The target is a spike base protein of the RCAP_Rcc01079 family from Roseobacteraceae, possibly a single domain of it.

Target sequence: MTPSDTTDLAEVAIGLYVETGGALEMTTVRGETRTVQVADFSILPVGVTRVHATGTTASGIHALVLT

Starting antibody Fv, with VH and VL each numbered sequentially: VH: QVQLPESGPRLVKPSETLSLTCSVSGESISSEFHFWTWIRQHPGKGLEWIGNILFSGVANYSPSLKTRLTISIDTSKNQFYLRLNSATAADTAVYYCARLDFVLLGPLLRPRGMDVWGQGTTVTVSS VL: DIVMTQSPLSLPVTPGEPASISCRSSQSLVDSNGYNLLDWYLQKPGQSPQLLIYLASNRFSGVPDRFSGSGSGTYFTLKISRVEAEDVGVYYCMQGRRPPLTFGQGTKVEIK

Modelled complex:
Amino acid sequence: MTPSDTTDLAEVAIGLYVETGGALEMTTVRGETRTVQVADFSILPVGVTRVHATGTTASGIHALVLT
Amino acid sequence: QVQLPESGPRLVKPSETLSLTCSVSGESISSEFHFWTWIRQHPGKGLEWIGNILFSGVANYSPSLKTRLTISIDTSKNQFYLRLNSATAADTAVYYCARLDFVLLGPLLRPRGMDVWGQGTTVTVSS
Amino acid sequence: DIVMTQSPLSLPVTPGEPASISCRSSQSLVDSNGYNLLDWYLQKPGQSPQLLIYLASNRFSGVPDRFSGSGSGTYFTLKISRVEAEDVGVYYCMQGRRPPLTFGQGTKVEIK
């Protein structure tokens, strides 16, 4: 997925898989925007509505949604 | 107890597609954040990671195989799959499926090891 | 790719004696939170691999306490304090820090 400061995820994520670590700025399902340092090959197991472009240096970010 | 039997054809002709199934029993494939993993072992050689997949369909592939490789998952059948196109003799190996477990360290889930393995299935690529 | 190098590749042992296997990585396996993402596996003859040690030093459930892992960064050691006949097989280290996940070449432990 591509981070965006203006567009929410197509579906609410139950977690984010990250290939390359760095800073990850995101808005949670509770409406709070936070920045978290994430590692390579890691999963951030939180509900997410948006991944922000500003404040995000992590890459290879995948929204994990229920199928 | 969780089991991961592999199944599929034992003999594959060169240029054809190698296709394997891992059937997960004893737990739902979508119950936790596990990476469902394919590993192979060439005759007389060590272990090689092929790739893995999350319940959502997000997959990682070995760069050396990526152009020929597809890993897929069907949560309704509790199965995940390996397809390796354009098989050659170099693809002859024992193929394992394995479950990569995670542990919460701080705010992140981090790899904890492949704690469950299938019994392995031998695939020979030969004319 | 992170290259994993094991030493020795062959290790004949006498039952009751200690054994030690080393594993070096081409890059640090410490993540930003200070954890070493290094596993040890044993493949007994005719069997699938089994997990022994995770996060460099944690014994997996059911693994005897004669097995211990240590090390940090780029150098890791698996020790067996008193080798038993059931410990024969090939030992592999594996890095879990980033794909592609990579194994060492294996160390074959066998009874003299």

Every structure and outcome here is a computed prediction, and none is measured.

## Variant 1

Problem: VH F35 rests against target Y17 and F41, VH F55 against I14, and VH L108 against V38, A39, S42 and L44. Is the variant with VH F35V, F55Q and L108I predicted to be the better binder?

Solution: No, it is predicted to be far worse than the starting design, and no reliable binding pose emerges. Losing two aromatic rings may strip away hydrophobic contact, though the swaps cannot be judged separately.

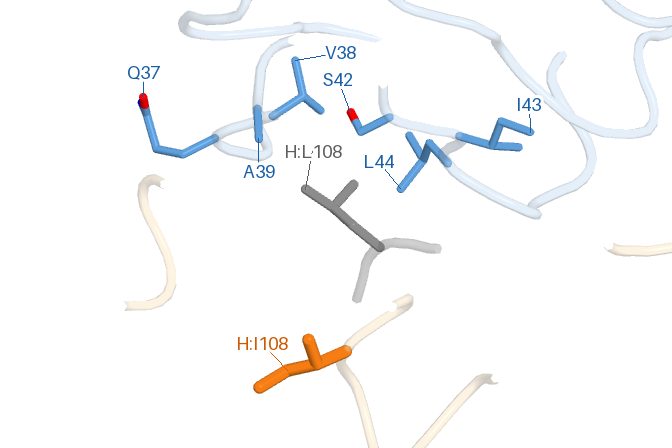
VH L108I is laid onto the earlier pose near target V38, A39, S42 and L44, with the old side chain gray, the new one orange and the target's residues blue. Here and below, any dashes link polar atoms that lie close in one sampled model; a bond that most other predictions lack is treated as absent in the text.

## Variant 2

Problem: VH F35 contacts target Y17 and F41, and VH S56, in CDR-H2, contacts target L64. Will VH F35L and S56G let the binder engage more strongly?

Solution: No, much less strongly by prediction, with no dependable placement on the target. Both swaps shrink a side chain, which may leave gaps, and glycine may also loosen the loop.

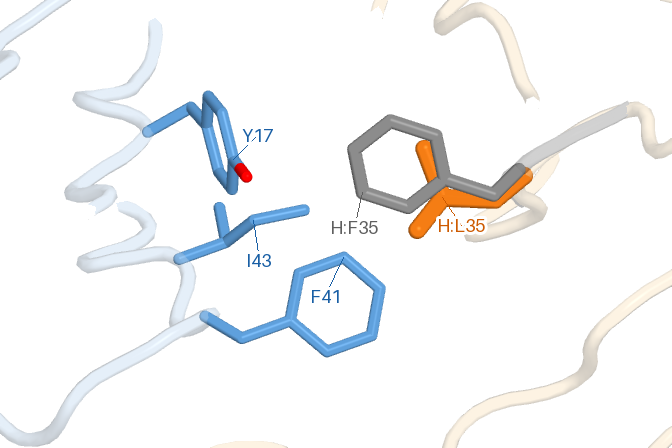
VH F35L is laid onto the earlier pose beside target Y17, F41 and I43.

## Variant 3

Problem: VH L54 lies against target Y17, I43 and L64. VH P107 grazes target V36 and I43 to P45, and VL G96 grazes F41. Do VH L54F, VH P107R and VL G96F weaken the interaction?

Solution: Yes, the predicted interaction weakens greatly, and the pose becomes uncertain. All three swaps add bulk, so crowding is a plausible cause.

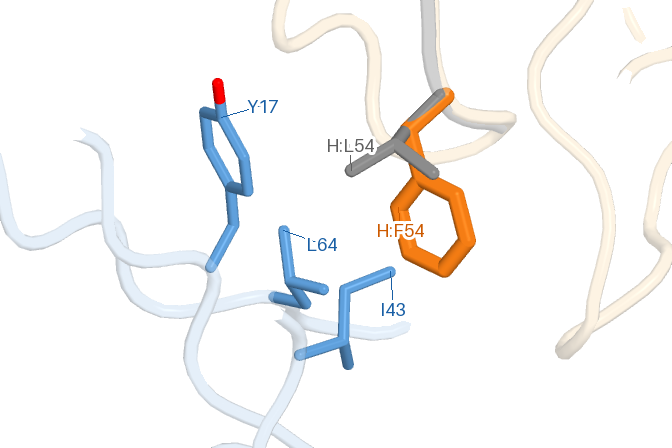
VH L54F is overlaid on the earlier pose with target Y17, I43 and L64.

## Variant 4

Problem: VH L54 meets target Y17, I43 and L64, while VH P107 makes only glancing contact. VH R110 touches target A39 and S42 and hydrogen-bonds to the backbone of D40 and F41. What is the likely effect of VH L54I, P107S and R110S?

Solution: Likely a large loss in predicted binding, with no trustworthy pose. Serine is probably too short to keep arginine's hydrogen bonds, and the other swaps may alter loop shape.

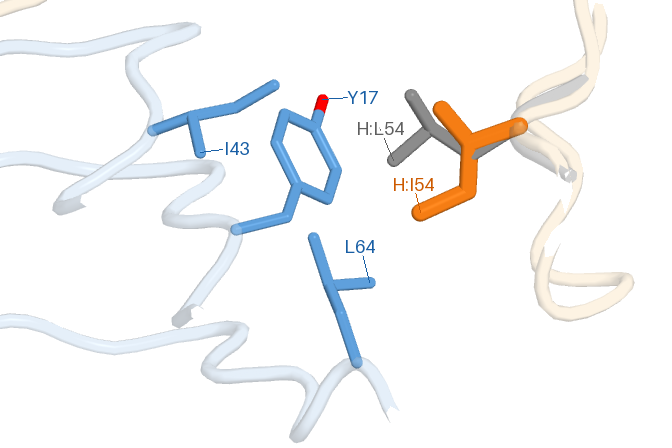
VH L54I is laid onto the earlier pose beside target Y17, I43 and L64.

## Variant 5

Problem: VH S56 touches target L64, and VH L100, in CDR-H3, touches target F41. After VH S56N and L100H, does binding go down?

Solution: Yes, predicted binding drops sharply, and the new contacts cannot be established. Polar histidine may be a poorer neighbour than leucine for the target's F41 ring, although S56N could also contribute.

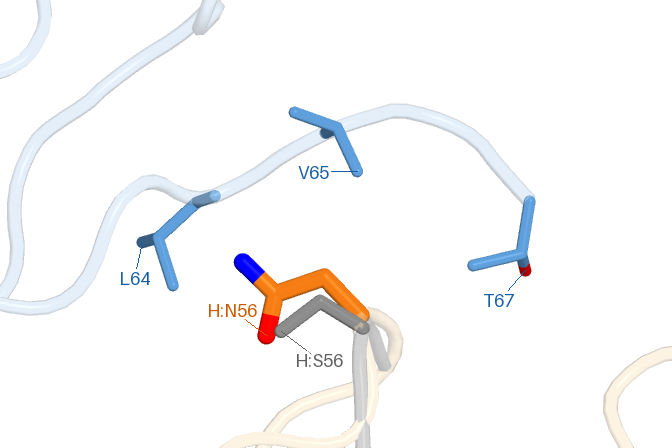
VH S56N is overlaid on the earlier pose near target L64, V65 and T67.

## Variant 6

Problem: VH S56 and L100 contact target L64 and F41 respectively, and VH R110 bonds to the target backbone at D40 and F41. Would VH S56K, L100N and R110G be expected to raise or lower binding?

Solution: Lower it, most likely by a lot. No convincing complex is modelled, perhaps because hydrophobic contact and hydrogen bonds around target F41 are lost together.

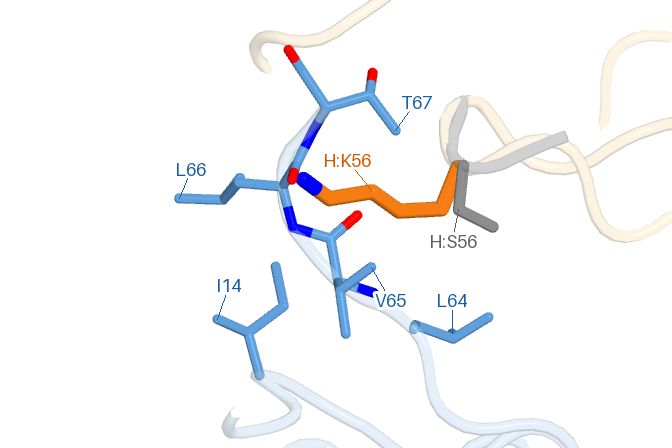
VH S56K is laid onto the earlier pose near target I14 and L64 to T67.

## Variant 7

Problem: VH L100 sits against target F41, and VH L108 against V38, A39, S42 and L44. Is the variant with VH L100F and L108R predicted to be the better binder?

Solution: No, it is predicted to be far worse, and its placement is unreliable. Phenylalanine may be too bulky at VH 100, while arginine brings a charge to a largely nonpolar patch.

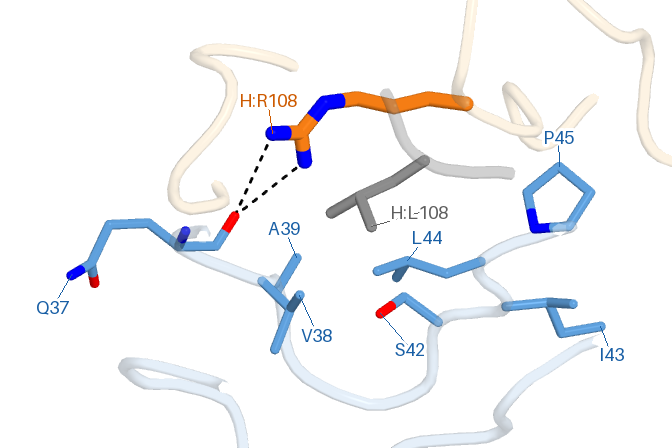
VH L108R is shown with target V38, A39, S42 and L44.

## Variant 8

Problem: In CDR-H3, VH P107 skims target V36 and I43 to P45, VH L108 covers V38, A39, S42 and L44, and VH P111 meets F41. Will VH P107A, L108E and P111I let the binder engage more strongly?

Solution: No, the modelled engagement is much weaker. VH A107 skims target L44 and P45, and VH I111 still meets F41. VH E108 contacts target V38 and S42 and hydrogen-bonds to the A39 backbone, but loses L44. That bond may not repay the cost of partly burying a charge, and removing two prolines may loosen the loop.

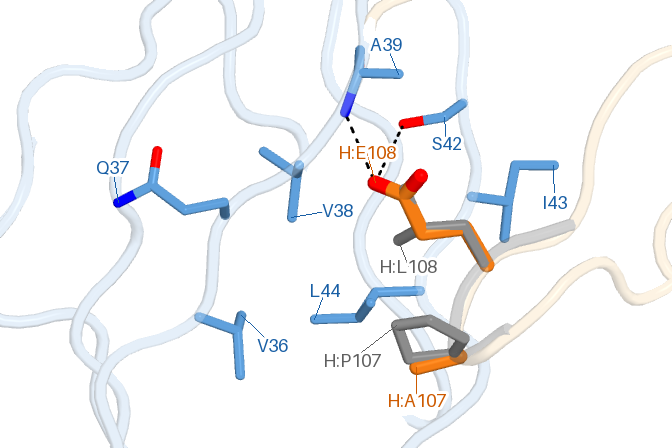
VH L108E and P107A are shown with target V36 to A39 and S42 to L44.

## Variant 9

Problem: VH F35 lies against target Y17 and F41, and VH N52 just reaches F41. Do VH F35W and N52A weaken the interaction?

Solution: No, the predicted interaction is essentially unaffected, and the starting design remains the best design so far. VH W35 keeps both aromatic partners, suggesting that tryptophan can stand in here, while VH A52 has no consistent contact. Elsewhere, VH F55 gains target L66, but VH N60 no longer rests on Y17, and VH R110 loses S42 and its D40 bond. These shifts may roughly cancel.

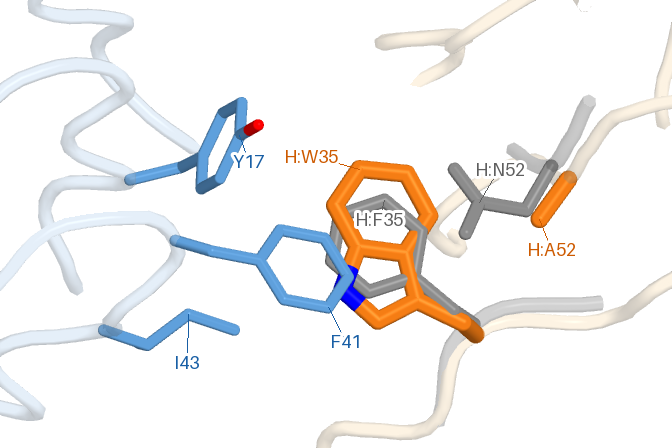
VH F35W and N52A are shown with target Y17, F41 and I43.

## Variant 10

Problem: VL N33, in CDR-L1, has no lasting contact with the target, and VL G96, in CDR-L3, grazes target F41. What is the likely effect of VL N33Y and G96A?

Solution: Likely a gain in predicted binding, and both swaps carry forward into the best design so far. VL Y33 lies against target Q37 and hydrogen-bonds to its backbone. VL A96 still only grazes target F41, which VH F102 now contacts too. Tyrosine's longer reach plausibly widens the interface, although alanine may share the credit.

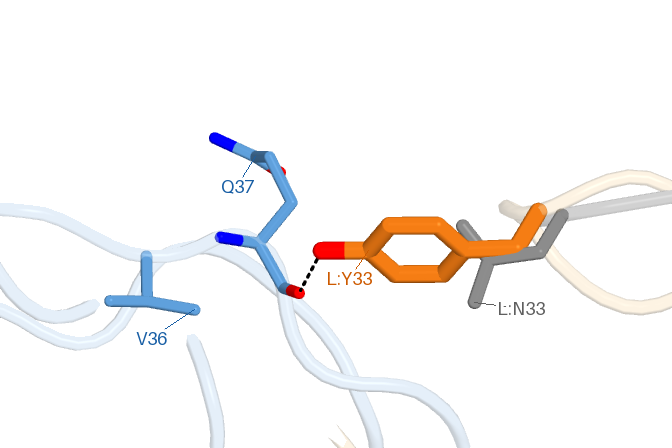
VL N33Y is shown with target V36 and Q37.

## Variant 11

Problem: In the best design so far, VH F55 brushes target I14, L64 and V65, VH N60 hydrogen-bonds to Y17, and VL S32 brushes V38 and A39. After VH F55Y, VH N60H and VL S32N, does binding go down?

Solution: No, predicted binding goes up instead, and all three swaps carry forward. VH Y55 rests on target L64 and T67 and hydrogen-bonds to the V65 backbone. VH H60 keeps the bond to target Y17 and lies against Y17 and E19. VL N32 bonds to the target's V38 backbone and contacts A39. VH S30 also gains a hydrogen bond to target T67, while VH P107 eases away from V36. Slightly longer polar side chains seem to suit these edges, though no single swap is isolated.

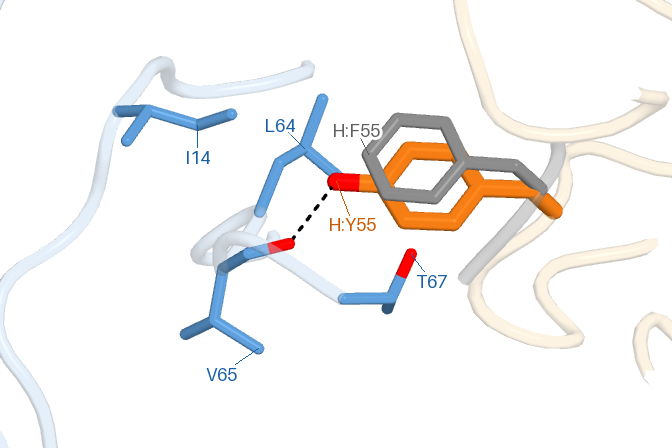
VH F55Y is shown with target I14, L64, V65 and T67.

## Variant 12

Problem: VH L100 contacts target F41, VH P107 skims V36, L44 and P45, and VH R110 touches S42 and bonds to the D40 backbone. Relative to the best design so far, would VH L100M, P107D and R110E be expected to raise or lower binding?

Solution: Lower it, most likely steeply. VH D107 forms a salt bridge with target R34, but VH M100 and E110 hold no stable contact. VH F35 and F102 also lose target F41, and VH H60 loses E19. The new bridge apparently cannot replace the packing around target F41, and VH E110 may be repelled by target D40.

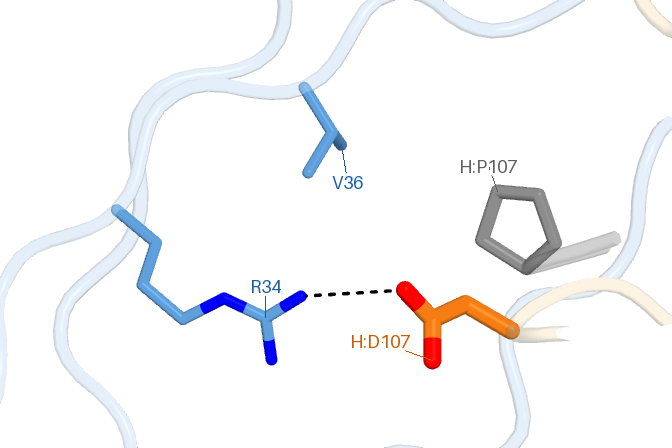
VH P107D is shown with target R34 and V36.

## Variant 13

Problem: VH F35 contacts target Y17 and F41, VH S56 grazes L64, and VL P99 rests on F41. Is the variant with VH F35Y, VH S56R and VL P99S predicted to be the better binder?

Solution: No, it is predicted to be far worse, with no credible pose. Tryptophan is tolerated at VH 35 alongside N52A, so size alone may not explain this. New hydroxyls beside target F41, or a charge near L64, could be responsible.

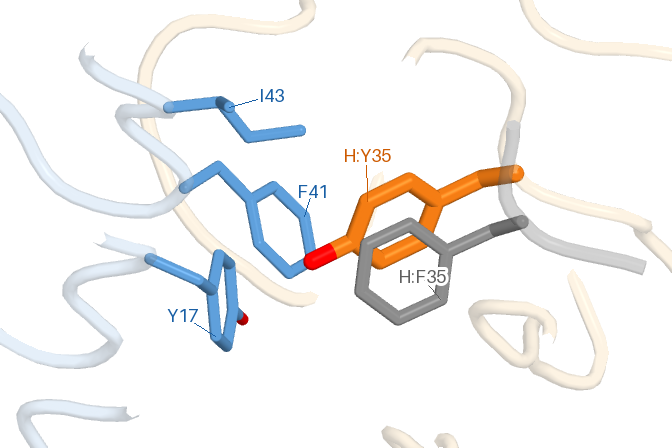
VH F35Y is shown with target Y17, F41 and I43.

## Variant 14

Problem: VH L54 sits against target Y17 and L64, and VL D31 just reaches target A39. Will VH L54K and VL D31P let the binder engage more strongly?

Solution: No, it is expected to engage far less strongly, and its pose is unresolved. Lysine probably suits this hydrophobic spot poorly, and proline may distort CDR-L1.

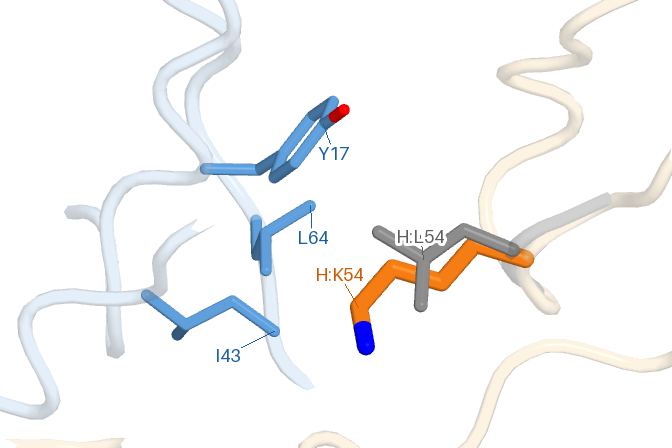
VH L54K is overlaid on the earlier pose beside target Y17, I43 and L64.

## Variant 15

Problem: VL D31 brushes target A39, VL N32 contacts A39 and bonds to the V38 backbone, and VL A96 brushes F41. Do VL D31W, N32W and A96M weaken the interaction?

Solution: Yes, the predicted interaction weakens greatly. The binder shifts, and none of the new residues keeps a steady hold on the target. VH F35 loses target F41, and VH L54 and Y55 lose L64. Added bulk on VL may push VH out of place.

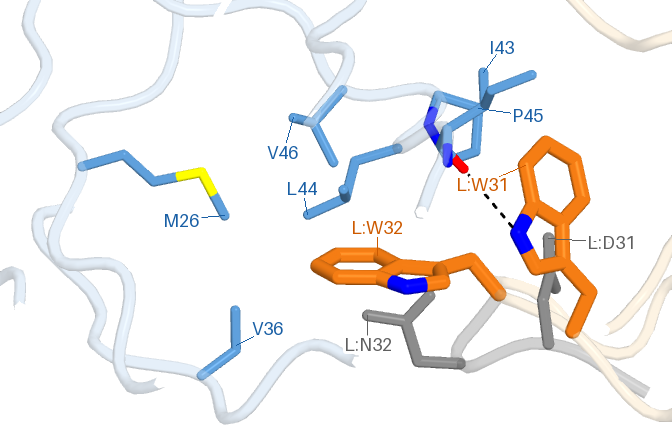
VL N32W and D31W are shown near target M26, V36 and I43 to V46, with the old binder laid onto the new pose.

## The final design

Variant 11 is the best overall, with far better predicted binding than the start. It carries VH F55Y and N60H with VL S32N, N33Y and G96A.

Final sequence: VH: QVQLPESGPRLVKPSETLSLTCSVSGESISSEFHFWTWIRQHPGKGLEWIGNILYSGVAHYSPSLKTRLTISIDTSKNQFYLRLNSATAADTAVYYCARLDFVLLGPLLRPRGMDVWGQGTTVTVSS VL: DIVMTQSPLSLPVTPGEPASISCRSSQSLVDNYGYNLLDWYLQKPGQSPQLLIYLASNRFSGVPDRFSGSGSGTYFTLKISRVEAEDVGVYYCMQARRPPLTFGQGTKVEIK

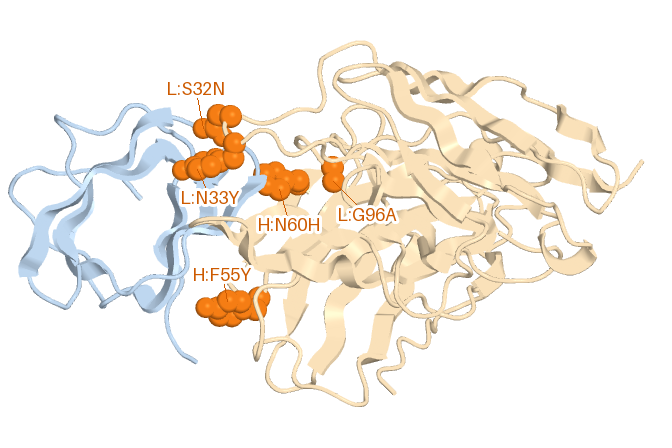
The whole final complex shows the target in pale blue, the binder in pale orange and the side chains that differ from the start as orange spheres.

The predictions favor a closely fitted nonpolar enclosure for target F41, built from VH F35, L100, F102 and P111 with VL P99 and L101. Hydrophobic VH F33, L54 and V58 cover the target strands around I14, Y17 and L64. VH L108 lies against target V38 and L44, and VH L109 pairs its backbone with I43. Target D40 suits positive partners, taking salt bridges from VL R97 and R98 and a backbone hydrogen bond from VH R110.

At the edges, the predictions favor side chains that both pack and hydrogen-bond: tyrosine at VH 55 and VL 33, histidine at VH 60 and asparagine at VL 32. They also favor keeping VL 96 small, and phenylalanine or perhaps tryptophan at VH 35.

Because the swaps come in groups, the cautions are inferences. The predictions disfavor replacing VH L54, L100 or L108, even with other hydrophobic residues, and changing VH S56, P107 or R110. They also argue against polar groups around target F41 and bulky residues at VL 31, 32 and 96.